The starting design is a helical minibinder of 85 residues that lies against a helical face of the flagellar protein FliJ from Desulfoscipio.

Target sequence: MNKFKFRLEPVLKHREVQEEQAAKEHARALEEYRQNNENLCAARERYAMAIQTYKPVNQFEYLNQITYTEYMTKEIKNLEAITSSSRRKFERCRENLVQAMMDRSIIEKLKEKQFRSYKLAANVLEQKENDGIATQLFLFRNK

Starting binder sequence: SEELRLMAGLSPLDGLKAESRKSPEARREALEILRKMERKNIAGLAEAREEAERSGSEEDRKEVREMERGLEQIRRLIEEIEAAA

Backbone model:
Amino acid sequence: MNKFKFRLEPVLKHREVQEEQAAKEHARALEEYRQNNENLCAARERYAMAIQTYKPVNQFEYLNQITYTEYMTKEIKNLEAITSSSRRKFERCRENLVQAMMDRSIIEKLKEKQFRSYKLAANVLEQKENDGIATQLFLFRNK
Amino acid sequence: SEELRLMAGLSPLDGLKAESRKSPEARREALEILRKMERKNIAGLAEAREEAERSGSEEDRKEVREMERGLEQIRRLIEEIEAAA
Repeated sequence: MNKFKFRLEPVLKHREVQEEQAAKEHARALEEYRQNNENLCAARERYAMAIQTYKPVNQFEYLNQITYTEYMTKEIKNLEAITSSSRRKFERCRENLVQAMMDRSIIEKLKEKQFRSYKLAANVLEQKENDGIATQLFLFRNK
Repeated sequence: SEELRLMAGLSPLDGLKAESRKSPEARREALEILRKMERKNIAGLAEAREEAERSGSEEDRKEVREMERGLEQIRRLIEEIEAAA
């Protein structure tokens, strides 16, 4: 009985490498997005404190509040842009990973199908060999 | 509320000081804003001094003293952040 050989094994290995690379890119993009979103949330919290909680009691504090909130508005817009950009990159990386997984799965399913066919052929051959042995033993015993 | 101020940093100056520690770029941006605050407060002080002279009231003179202390506070913070580099 010959050992199972899958002729598209090099293609499968290539698809596995592509999937691994896509997974790494996806993980990096997810972490970048998470970090950017955390920074944006922190900036929004500071802005809310400056407008809603901080109560200026004199002209000095009032001028400082105005100047600071003008700055924070600008920073939040920048962080929103950065976060939106990293979210889109993460979404693209996720799509690439899904596609790489599907591409690998096609070849793996073909390998599974060929292996099942190989196992059926191996079982048929083994049964024929066992039947031949029983016949030989029967004939030997009757001499 | 005061609990939120304590948890998130209490004032714009406290916030800018905290931001200045995050990176060289954040430090430069914090200093830019503090200098803008200084310029606005210099102009505000000049206006407060004119009003105190015009009115002669103690309330207006108190305002001038509060702004003078505040301007010094901004200048000390700028020096502190520059020295920490």

On the binder's second helix, P12, L13 and L16 cover the target's Y54, F60 and Y68, while E19 pairs with the target's R46. The third helix runs along the target's N64, T67, E70 and Y71, and the fourth reaches its Q59 and F60. All structures here are predicted, and every verdict on binding is computed from them rather than measured. Mutations are always in the binder.

## Design 1: positions 13, 66 and 67

Are L13N, E66V and M67N expected to increase affinity for the target? No, a large decrease is expected, and the binder can no longer be placed reliably. Originally, L13 rests against the target's F60, M67 lies against Q59, and E66 only grazes N58. Replacing leucine and methionine with small, polar asparagines plausibly strips away nonpolar cover, though no mutation can be blamed individually. The starting design stays.

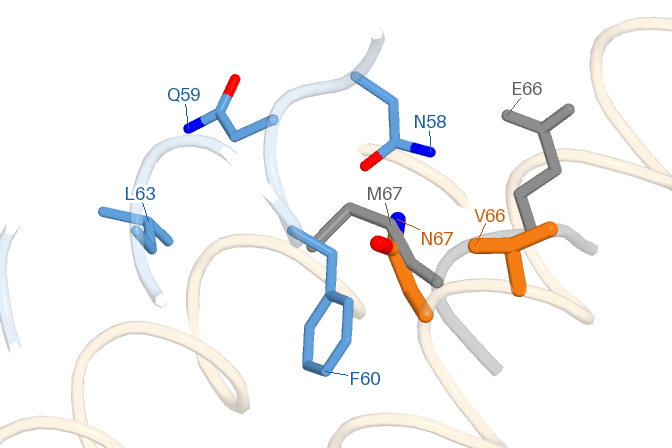
M67N and E66V near the target's N58, Q59, F60 and L63, with old side chains gray, new ones orange and target residues blue. These views use one predicted model apiece and draw its polar contacts as dashes; the text counts only contacts that most of the models share.

## Design 2: position 40

Can I order K40R without worrying about losing binding? Yes, predicted binding improves. On helix 3, K40 forms a salt bridge with the target's E70. Arginine keeps it and adds a hydrogen bond to the target's T67, probably because its broad guanidinium group can serve both partners at once. K40R is carried forward in the best design so far.

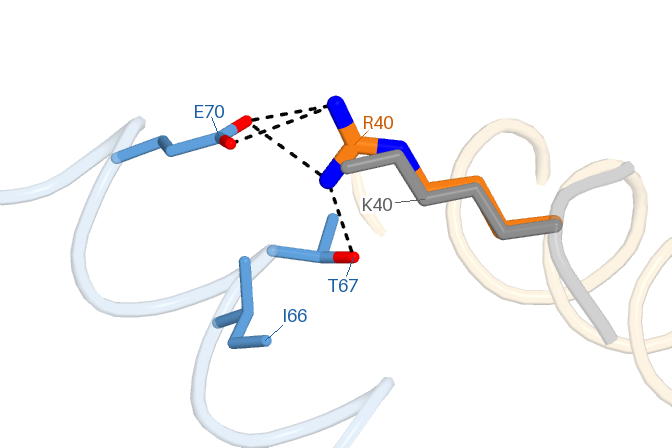
K40R beside the target's I66, T67 and E70.

## Design 3: positions 16 and 41

What impact do L16I and N41I have on binding strength? Predicted strength is essentially unaffected. Isoleucine at 16 meets the target's Y68 just as leucine does. At 41, it keeps the contact with F60 and trades a hydrogen bond to N64 for contact with L63. The added nonpolar contact may offset the lost bond. Neither mutation is kept.

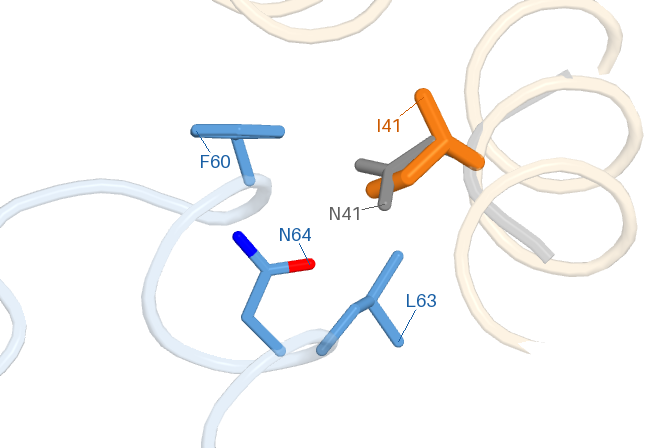
N41I among the target's F60, L63 and N64.

## Design 4: positions 37 and 74

May I ask whether M37S and I74L are bad news for binding? Yes, binding is predicted to weaken. The binder's M37 spans the target's N64, T67 and Y68. Serine still touches T67 and hydrogen-bonds to N64, but falls short of Y68, while L74 loses isoleucine's hold on F60.

Elsewhere, the binder's L13 slips from F60 to N64, L16 leaves Y68, and E19 lies less closely against R46, although N41 gains L63. Poorer coverage of the aromatic rings is a likely cause, and the pair is dropped.

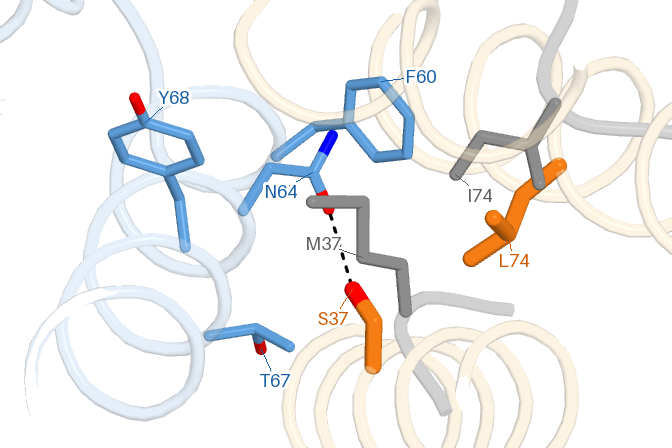
M37S and I74L with the target's F60, N64, T67 and Y68.

## Design 5: positions 4 and 29

Should L4Y and E29D raise affinity? No, little change is expected. Tyrosine on helix 1 reaches the target's T53, where leucine has no lasting contact. The shorter D29 gives up glutamate's hydrogen bond to the target's Y71 and only brushes the ring. Either both changes are minor or they cancel, and neither is adopted.

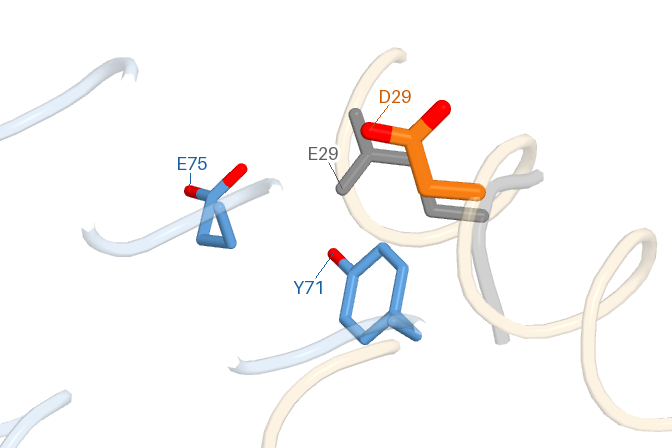
E29D near the target's Y71 and E75.

## Design 6: positions 19, 40 and 66

Is it safe to order E19L, R40F and E66R? No, predicted binding drops sharply, and no dependable binding pose emerges. The mutations remove the binder's salt bridges from E19 to R46 and from R40 to E70, and reverse a charge near the target's N58. Phenylalanine cannot supply arginine's polar bonds, making it a reasonable suspect, but its effect is not isolated. The K40R design remains the best so far.

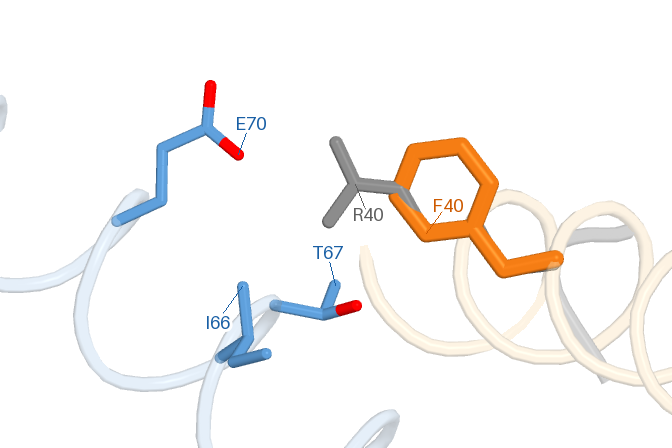
R40F beside the target's I66, T67 and E70.

## Design 7: positions 8, 29 and 70

How do A8S, E29Q and G70K affect binding strength? Predicted strength falls steeply, leaving the binder's placement uncertain. Beforehand, A8 touches the target's T53, E29 hydrogen-bonds to Y71, and G70 sits just within reach of F60. A long, charged lysine may fit poorly where glycine leaves room for that ring, though there are no trustworthy new contacts to confirm it. All are discarded.

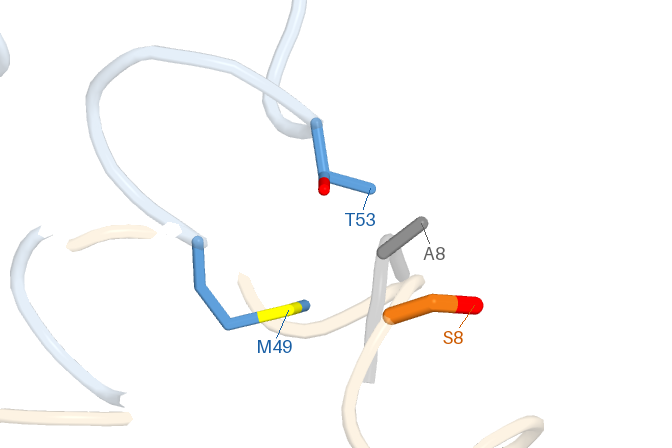
A8S near the target's M49 and T53, with the variant laid onto the earlier design's pose.

## Design 8: positions 19, 29 and 67

Would E19G, E29A and M67Q be bad news for the binder? Yes, weaker binding is predicted. G19 loses the salt bridge to the target's R46, A29 loses the hydrogen bond to Y71, and Q67 only skims Q59, against which methionine rests. Glycine also tends to destabilize helices. These losses may add up, and the best design so far is unchanged.

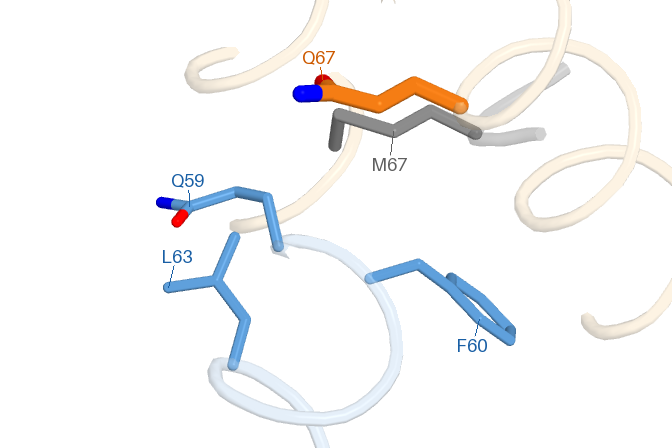
M67Q near the target's Q59, F60 and L63.

## Design 9: position 4

Is L4A expected to increase affinity? No, it is expected to stay about level. Neither leucine nor alanine makes a lasting contact from this spot on helix 1, so trimming the side chain appears to cost the interface nothing. The mutation is not retained here.

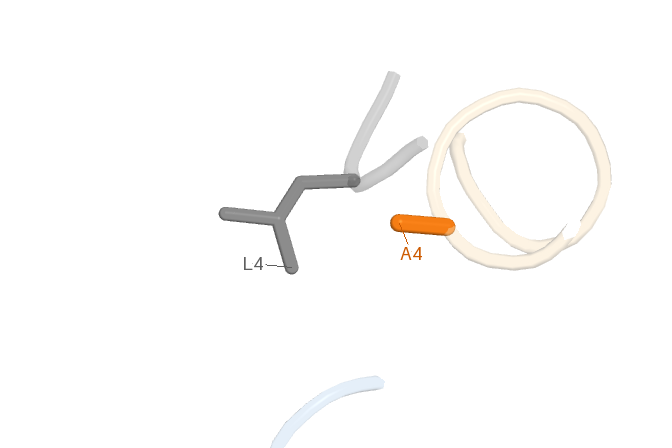
L4A, with no target residue close enough to be drawn.

## Design 10: positions 19, 40 and 41

Can I order E19P, R40Y and N41M without risking binding? No, a large loss is predicted, with no reliable docked arrangement. The replaced residues make polar bonds to the target's R46, T67, E70 and N64, and proline may also distort helix 2. As in design 6, an aromatic residue at 40 accompanies a severe drop, but again it has company. The set is rejected.

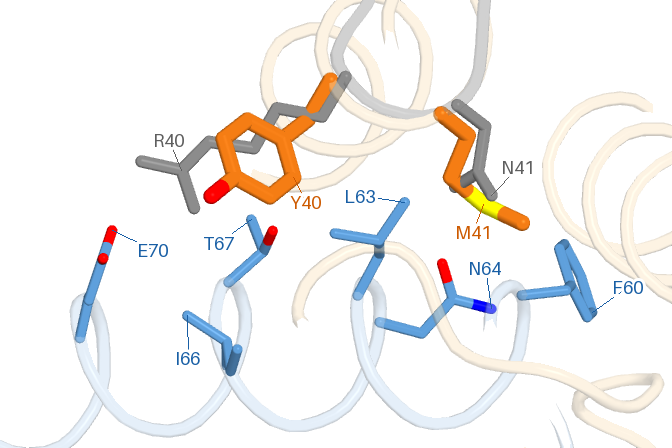
R40Y and N41M, laid onto the earlier design's pose, near the target's F60, L63, N64, T67 and E70.

## Design 11: position 63

What does E63K do to binding strength? Computed strength hardly moves. On helix 4, E63 makes only glancing contact with the target's Q59, and lysine has no steady partner. The tolerated reversal suggests that charge matters little at this edge of the interface. E63 stays.

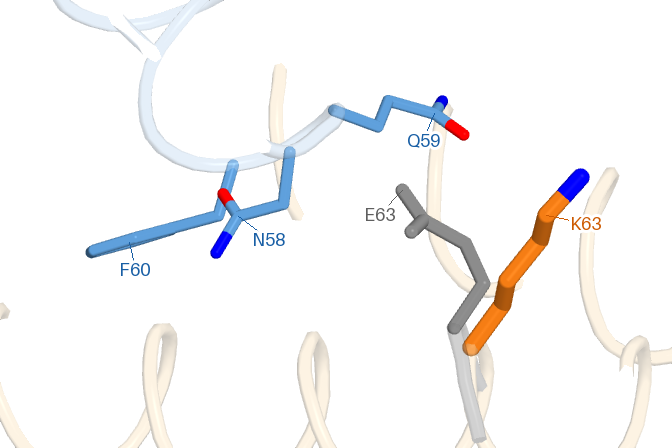
E63K near the target's N58, Q59 and F60.

## Design 12: positions 36 and 37

Might I ask whether K36R and M37I hurt binding? Yes, they are predicted to. The binder's K36 lies against T67 and pairs with the target's E70. Arginine instead meets Y71 and comes near the target's K74, a like charge, so the swap that helps at 40 behaves differently here.

I37 keeps N64 and T67 but, like serine earlier, misses Y68. The binder's R40 settles closer to T67, while M67 loses Q59. Either mutation could account for the decline, and both are left behind.

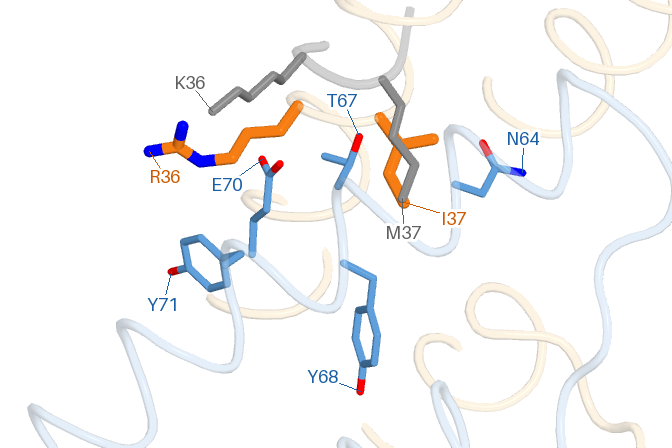
M37I and K36R with the target's N64, T67, Y68, E70 and Y71.

## Design 13: positions 4 and 19

Are L4M and E19L expected to strengthen binding? No, about the same affinity is expected. M4 stays clear of the target. L19 gives up the salt bridge to R46 and lies against the target's Y71, while the binder's P12 and E29 gain close contact with N64 and Y71, respectively.

That salt bridge therefore seems replaceable, and E19L alone is unlikely to explain design 6. Neither mutation is taken up.

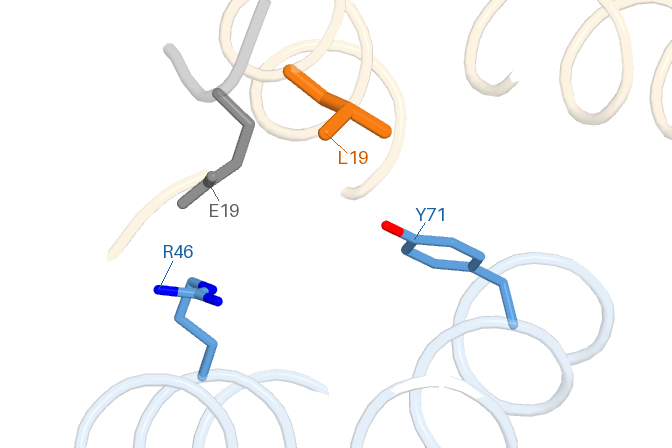
E19L with the target's R46 and Y71.

## Design 14: positions 13 and 70

Could I order L13F and G70L and count on keeping binding? No, predicted binding is far weaker. F13 loses leucine's contact with the target's F60 and only grazes N64, while L70 presses against F60 and E61.

The whole binder shifts. Its P12 gains Q65 and its L16 and E19 gain Y71, but close contacts from E19 to R46, K36 to T67 and M37 to Y68 disappear. Extra bulk around F60 plausibly pushes the binder out of place, so the K40R design stands.

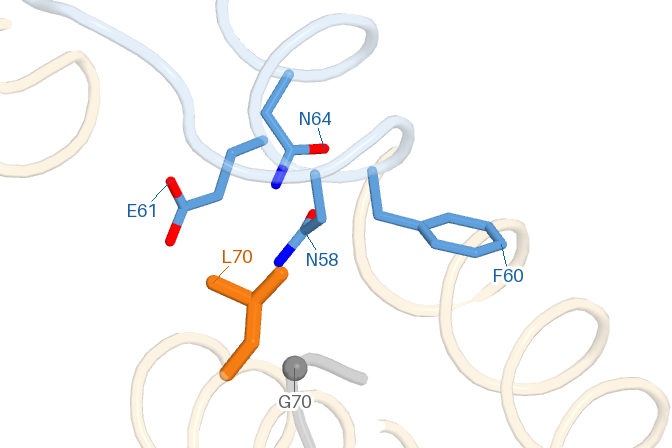
G70L near the target's N58, F60, E61 and N64.

## Design 15: positions 10 and 38

What is the impact of L10F and E38Q? Predicted binding strength increases. From the loop before helix 2, L10 scarcely reaches the target's Y54, whereas phenylalanine nestles against M49, A50 and Y68. The binder's N41 also gains L63.

Residue 38 has no steady target contact in either form, so the ring filling a nonpolar patch is the likelier explanation, although it is not tested alone. Both mutations join K40R in the best design so far.

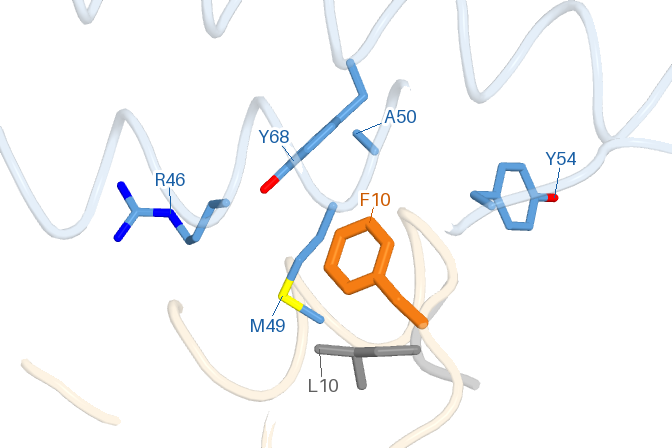
L10F among the target's R46, M49, A50, Y54 and Y68.

## Design 16: positions 32 and 44

Are E32A and G44A bad news for binding? No, the prediction is neither good nor bad. Residue 32 stays out of contact, and A44 adds only a light touch on the target's L63 to glycine's on Q59. The binder's F10 gains T53, while E63 loses its contact with Q59, including a backbone hydrogen bond present in the best design so far. These small shifts seem to balance, and the pair is set aside.

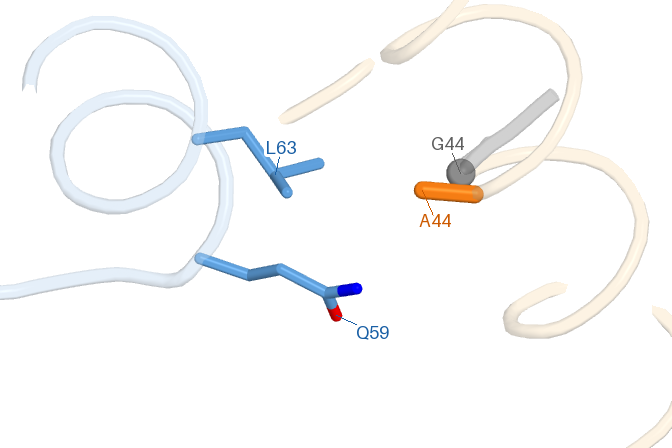
G44A near the target's Q59 and L63.

## Design 17: positions 4, 15 and 19

Are L4A, G15E and E19M expected to increase affinity? Yes, an increase is expected. A4 remains out of contact. E15 lays its side chain against the target's Y68, which glycine cannot do, and may also steady helix 2. M19 exchanges the R46 salt bridge for contact with Y71, and the binder's S11 loses Y54.

L4A is neutral in design 9, as is a similar exchange at 19 in design 13. That points toward G15E, though methionine may contribute too. All three are kept.

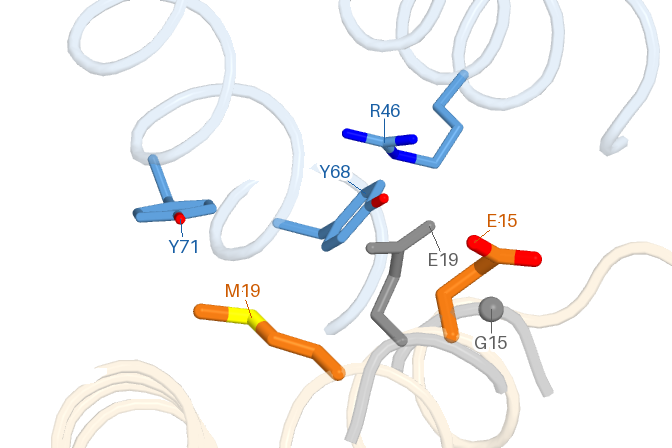
E19M and G15E with the target's R46, Y68 and Y71.

## What the target asks of a binder

The best design overall is design 17, which carries L4A, L10F, G15E, E19M, E38Q and K40R. It has a confidently modelled interface and is predicted to bind far better than the start.

Final binder sequence: SEEARLMAGFSPLDELKAMSRKSPEARREALEILRKMQRRNIAGLAEAREEAERSGSEEDRKEVREMERGLEQIRRLIEEIEAAA

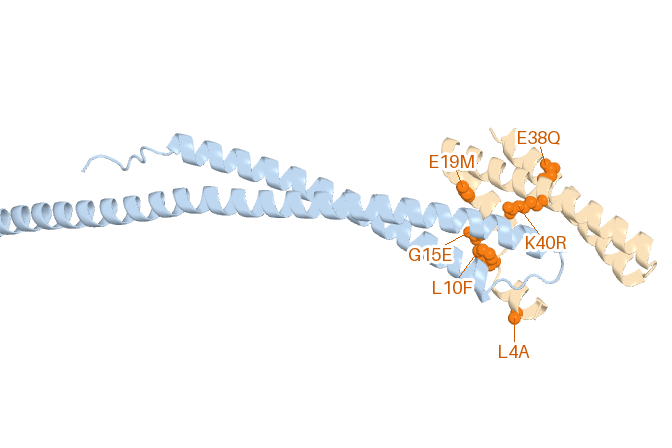
The whole final complex, with the target pale blue, the binder pale orange and side chains that differ from the start as orange spheres.

The predictions favor close coverage of the target's aromatic residues. Its Y68 is surrounded by the binder's F10, P12, E15, L16 and M37, with an aromatic ring at 10 also reaching M49, A50 and Y54, and a long, flexible methionine suiting 37. The target's Y71 takes nonpolar side chains at 19 and 33. Its F60 is served by L13, N41 and I74, with glycine at 70 leaving room and M67 covering the neighboring Q59.

Beside this surface, the predictions favor positive charge toward the target's E70, from lysine at 36 and from arginine at 40, which also bonds to T67. Binder positions 4, 32 and 63 appear tolerant, and the salt bridge to R46 seems dispensable.

Changes to avoid, judging from combined mutations, are aromatics at 40, long or bulky residues at 70, shorter side chains at 37, asparagine or phenylalanine at 13, polar amides at 67, and glycine or proline at 19.